Target, a DUF6894 domain-containing protein from Microvirga: MPKYFFNIVLDGQSTLDGLGQPFPDEITARAHARHLTLLLADRCRDPMNSFVAVSGMDGRLIFKVAFQPSETQT

Starting antibody Fv, numbered sequentially along each chain: VH: EVQLVQSGGDLVQPGGSLRLSCAVSGFTYNYDLRTWVRQAPGRGLEWVSLIYDTGRAYYADSVKGRFTISRDNSKNTLYLQMNSLRVEDTAVYYCARYALENIDGEFFAYWGQGTLVTVSS VL: DIQMTQSPSALSASVGDRVTITCQASQDIDDALNWYQQKPGKAPKLLIYDAAILQTGVPSRFSGGGSGTDFTFTISSLQPEDIATYYCHQLHYYPWTFGQGTKVELK

Backbone model:
């Protein structure tokens, strides 16, 4: 299975994924990135500068998943 | 295998208090969310509260100000303190844990067995 | 609050039938939708997460689809052990709301 790296950016500060994890495709890798944004959502103060950046073995960015606001805006 | 074992359900009078416990067994070292979900007899599921590993908590409007969720990470236990209980709080209460499994990175939801809270005169 | 509307509320089907349940969100929830199975006297069990991803150990006759506001859950060939109530659940915005449930019975 292809290996993906999930680098977490919170409020402009990066935590790099040095190990990576295998997933069968980008759909499942994106789901994993979304779950990271869900589980870490309370740490996010600035959604505009917060995301999970997903890259492959070659180090190229494949996609980002943004942190979402925790509640509906009124 | 991760297991959630609940305790603390009882019969109480309106206006009374009760504390529910949910002990998580098995190794847990990922970020997680822990929740309480209730189900009144013959009814559907209703989310009650959740708490992050940091201790930040959210509540349904129906329980705000009366219920307090907490967690003790050193004991790996989730609590729900219920005060000012009303007849409409009668339900089976489930705890649930949402987490990523480290080895496969798979998303899991683990549920306790449920505990009955009955509020009546 | 995001309202989740399931259809139908109940259904009867025979063993081997294809069963389809729909769930509609009042706002766009992307893919953040889970499907749970609940048997009488038991806790809910997660079957499908992120609209379409089958949980490990769940039989392949279960599937899900959709995104945004319109979601489907399908049992391709109903088995006797699939008799349960099924719930959709959105995890995009607090409060995390459930659909009202769909009771599946044998005809």

The site centered on the target's helical stretch from Ile27 to Arg43, flanked by loops. At the start, VH covered the target's His32, His35, Leu38 and Leu39 and reached Asp42 and Arg43, while VL met Arg34, His35 and the loop from Gln68 onward. All structures and outcomes here were model predictions, and none came from an experiment.

The first design combined VH Gly105 to His with VL Ala32 to Gly, which improved the predicted grip on the target. Gly105 had made a backbone hydrogen bond to the target's His32, whereas the histidine only grazed His32 and Gln21. VL position 32 had no steady contact before or after, so the contacts did not explain the gain. Both changes went into the parent, the best design so far.

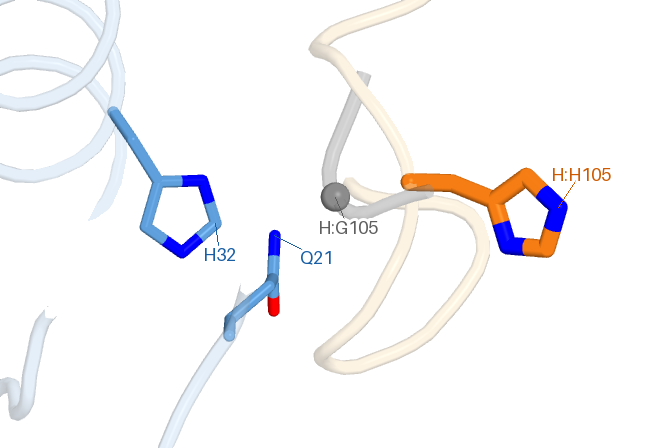
VH Gly105 to His near target Gln21 and His32, with the old side chain in gray, the new one in orange and target residues in blue. Each close-up shows one of several predicted models, with close polar atoms joined by dashes; the text goes by what most predictions agree on, which may be fewer bonds.

VH Tyr52 to Ala with VL Tyr94 to Phe came out strongly unfavorable in the prediction. Tyr52 had rested against the target's Asp42, while Tyr94 only brushed Glu71. No reliable pose emerged to show new contacts. Losing the VH ring seemed the likelier cause, though the pairing left that open.

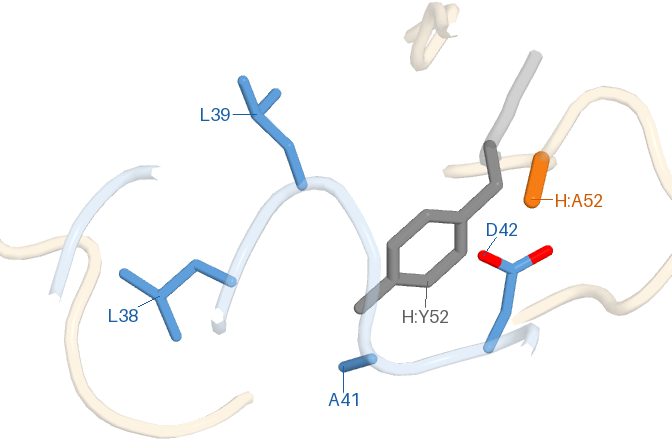
VH Tyr52 to Ala, with target Leu38, Leu39, Ala41 and Asp42.

VH Thr54 to Ile plus VL Pro95 to Ile was a large predicted regression from the parent. Thr54 had hydrogen-bonded to the target's Asp42, which an isoleucine side chain cannot do. Pro95 had scarcely reached Glu71, but may have shaped CDR-L3. The model could not place this variant confidently, and either change could have been responsible.

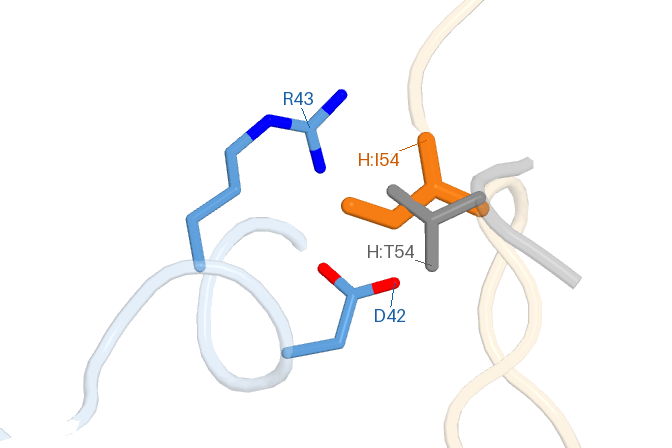
VH Thr54 to Ile, with target Asp42 and Arg43.

VH Asp32 to Gly, on its own, was expected to weaken the complex. The aspartate had made only glancing contact with the target's Leu39, too little to explain the result, and the new pose was uncertain. Glycine may have made CDR-H1 too flexible.

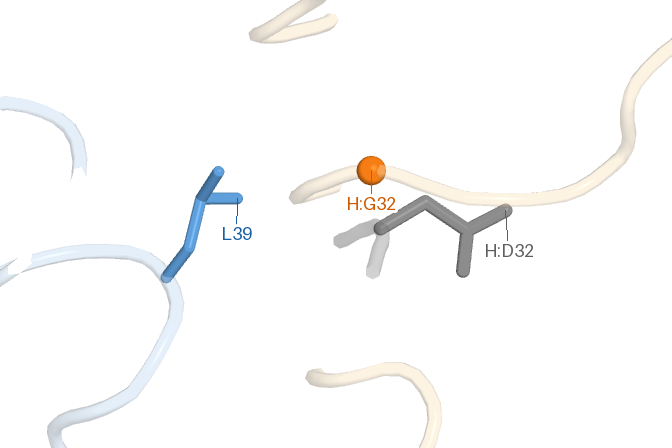
VH Asp32 to Gly, with target Leu39.

Putting VH Tyr52 to Ile and VH Thr54 to Trp into the parent loosened the predicted grip sharply. Both original residues had engaged the target's Asp42, one by packing and the other by a hydrogen bond. No dependable pose remained, perhaps because these greasier replacements were poor neighbors for a carboxylate.

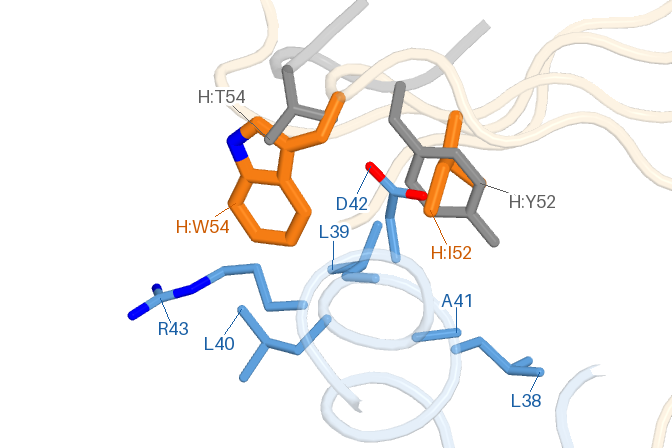
VH Tyr52 to Ile and Thr54 to Trp, with the target stretch from Leu38 to Arg43.

For VH Leu100 to Arg with VL Tyr93 to Trp, the prediction was very unfavorable. Leu100 had nestled among the target's His32, His35, Leu36 and Leu39, while Tyr93 had no steady contact in the parent. The binding mode became uncertain. Forcing a charge into that largely nonpolar patch was a plausible cause, although it was not tested alone.

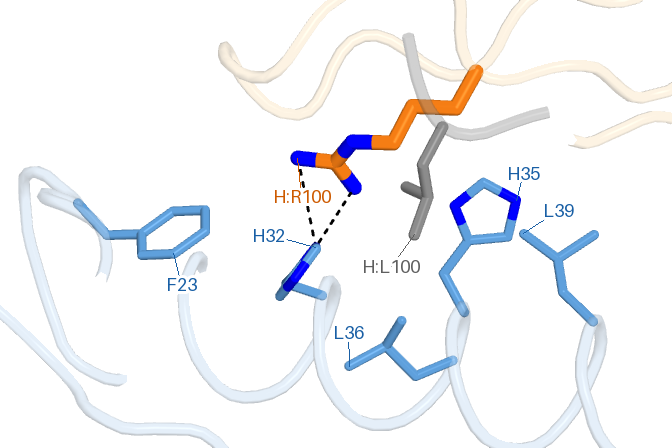
VH Leu100 to Arg, with target Phe23, His32, His35, Leu36 and Leu39.

VH Asp32 to Tyr together with VH Phe107 to Tyr fell behind the parent in predicted binding. Phe107 had lain against the target's His35 and Leu39, and Asp32 had just grazed Leu39. A hydroxyl at 107 might have been awkward to bury, or CDR-H1 might have needed its aspartate. Without a trustworthy pose or separate variants, the two could not be distinguished.

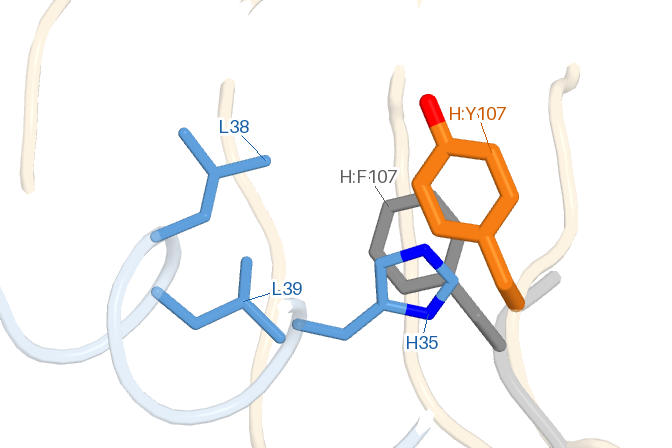
VH Phe107 to Tyr, with target His35, Leu38 and Leu39.

VH Tyr31 to Gly was predicted to make the complex weaker. The tyrosine had packed against the target's Leu40 and Arg43, and glycine had no side chain to offer them. The pose became doubtful, but this single change suggested that the ring supplied useful contact surface.

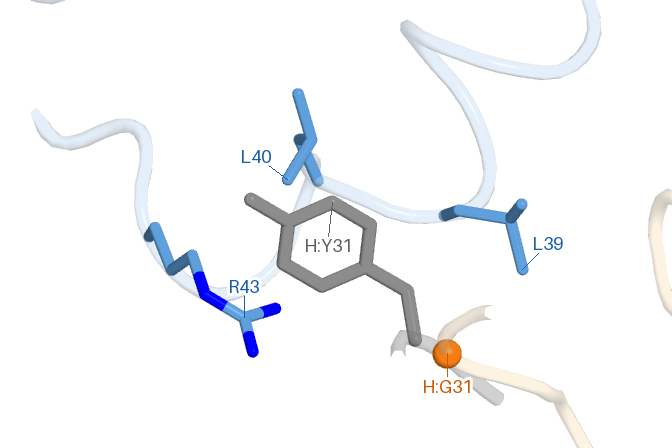
VH Tyr31 to Gly, with target Leu39, Leu40 and Arg43.

Introducing VH Tyr98 to His loosened the modelled grip. Tyr98 had only skimmed the target's Leu39, and the variant could not be placed reliably, so the contacts explained little. The larger ring may have supported neighboring CDR-H3 residues.

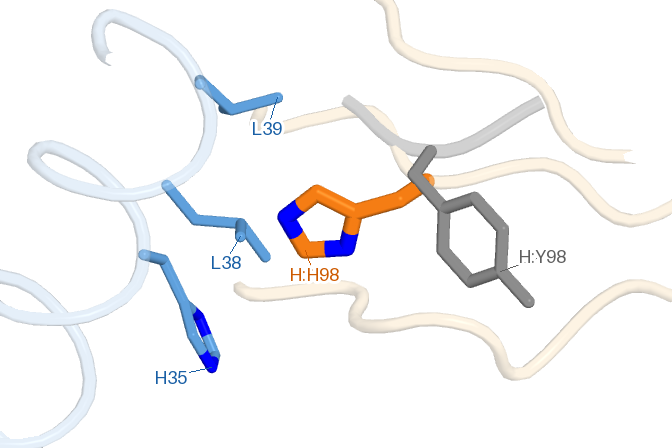
VH Tyr98 to His, with target His35, Leu38 and Leu39.

VH Tyr31 to Arg with VH Tyr52 to Ala was computed to be highly unfavorable. It removed the rings that had met the target's Leu40 and Arg43 (Tyr31) and Asp42 (Tyr52), leaving no convincing pose. Arginine at 31 might also have been repelled by Arg43.

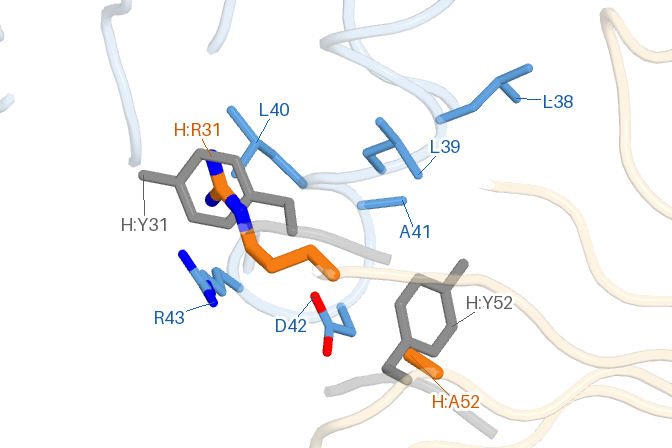
VH Tyr31 to Arg and Tyr52 to Ala, with the target stretch from Leu38 to Arg43.

VH Tyr58 to Lys plus VL Tyr94 to Ile was a predicted improvement on the parent. Tyr58 had lacked steady contact, whereas the lysine formed a salt bridge with the target's Glu71. Tyr94 had only brushed Glu71, but the isoleucine packed against both it and Ser70, adding a backbone-to-backbone hydrogen bond with Ser70. Elsewhere, VL Ile2 gained contact with Thr72 and VH Tyr31 lost Arg43. Closer engagement of this target loop probably helped, though neither change could take sole credit. Both were carried forward.

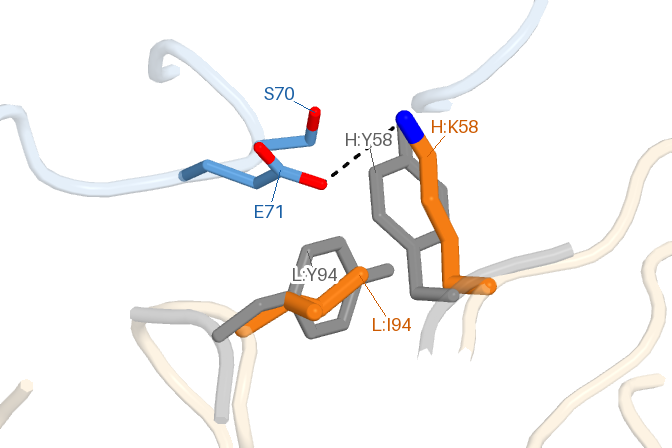
VL Tyr94 to Ile and VH Tyr58 to Lys, with target Ser70 and Glu71.

VH Tyr52 to Asn with VL Tyr49 to Gln was expected to weaken the complex greatly. Tyr52 had packed on the target's Asp42, and the framework residue Tyr49 on His35. Small polar amides presumably could not replace those flat surfaces, and the model found no secure pose. Every design lacking Tyr52 had now fared much worse, though always with a second change present.

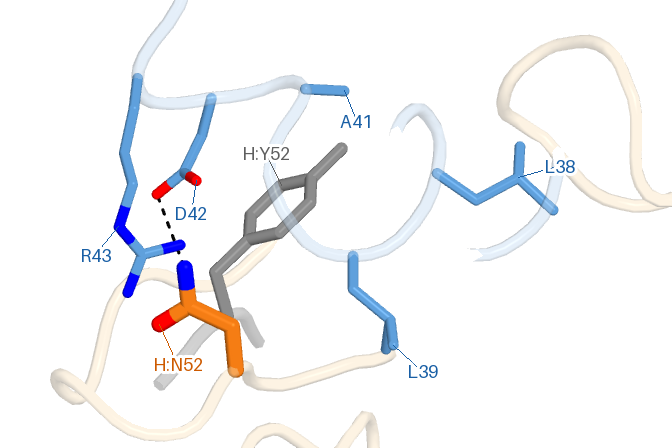
VH Tyr52 to Asn, with target Leu38, Leu39, Ala41, Asp42 and Arg43.

Adding VL Leu91 to Asp tightened the predicted grip. The leucine had hardly reached the target's Leu38, while the aspartate packed against it and formed a salt bridge with Arg34. VL Asp30 and Asp31 gave up their own bridges to Arg34, and VH His105 gained a backbone hydrogen bond to His32. Position 91 was apparently a better place from which to pair with that arginine. This became the parent.

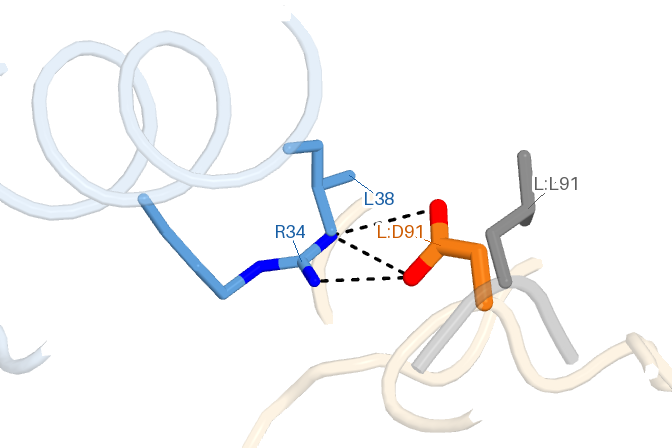
VL Leu91 to Asp, with target Arg34 and Leu38.

VH Phe107 to Trp was favorable in the prediction. In this parent the phenylalanine had packed only on the target's His35, whereas the larger indole also covered Leu38 and Leu39. VH Leu33 shifted from Leu39 to Leu38, VH Leu100 lost Leu36, and the bridge from VH Lys58 to Glu71 disappeared. Broader coverage of the helix seemed to outweigh those losses, and the change was kept.

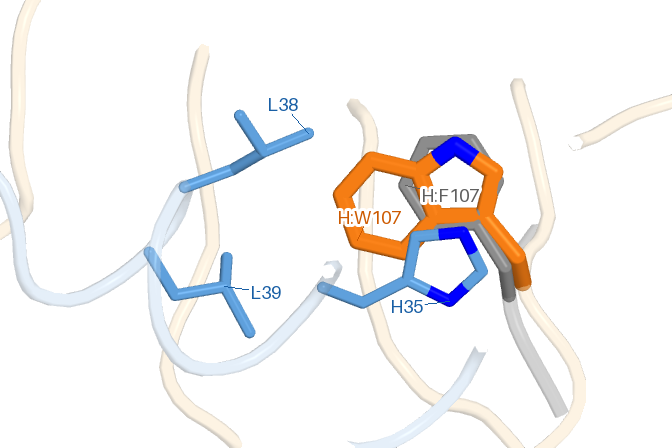
VH Phe107 to Trp, with target His35, Leu38 and Leu39.

VH His105 to Gly with VL His92 to Tyr left predicted binding about level with the parent. His105 had by then been hydrogen-bonding to the target's Gln21 and packing on Gln21 and His32, while glycine offered a backbone hydrogen bond to His32. Tyr92 packed on and hydrogen-bonded to Gln68 just as the histidine had. VH Leu100 regained Leu36, and VL Asp50 lost its packing on His35. The trades may have cancelled out, and the parent stayed.

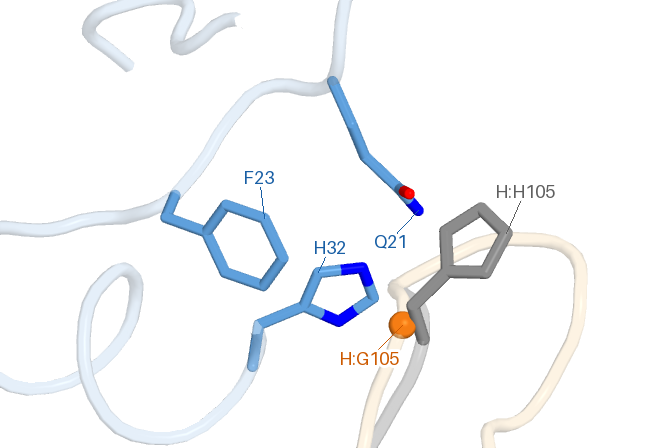
VH His105 to Gly, with target Gln21, Phe23 and His32.

The best design overall carried VH Tyr58 to Lys, Gly105 to His and Phe107 to Trp, plus VL Ala32 to Gly, Leu91 to Asp and Tyr94 to Ile. It was predicted to bind far better than the start, with a confidently modelled interface.

Its sequence: VH: EVQLVQSGGDLVQPGGSLRLSCAVSGFTYNYDLRTWVRQAPGRGLEWVSLIYDTGRAKYADSVKGRFTISRDNSKNTLYLQMNSLRVEDTAVYYCARYALENIDHEWFAYWGQGTLVTVSS VL: DIQMTQSPSALSASVGDRVTITCQASQDIDDGLNWYQQKPGKAPKLLIYDAAILQTGVPSRFSGGGSGTDFTFTISSLQPEDIATYYCHQDHYIPWTFGQGTKVELK

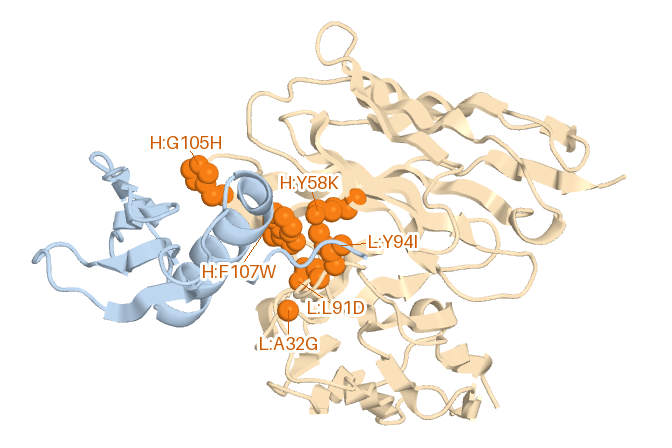
The whole final complex, with the target in pale blue, the binder in pale orange and side chains that differ from the start as orange spheres.

For this target, the predictions favored nonpolar bulk over His35, Leu38 and Leu39, supplied by leucines at VH 33 and 100 and tryptophan at VH 107. They also favored acidic VL residues facing the target's arginines: in the final model, Asp91 and Asp50 paired with Arg34, and Asp30 and Asp31 with Arg30. The best designs kept VH Tyr31 against the target's Leu40, VL Tyr49 against His35, and VH Tyr52 and the small hydroxyl-bearing Thr54 against Asp42. VH 105 and VL 92 looked more tolerant, and the target's Glu71 proved an inconstant partner.

The predictions argued against stripping the ring from VH Tyr31, or making glycine of VH Asp32 and histidine of VH Tyr98, however slight the contacts of those last two looked. On the weaker evidence of paired changes, they also disfavored a charge at VH 100, bulky hydrophobic residues at VH 54, and smaller, non-aromatic replacements for VH Tyr52.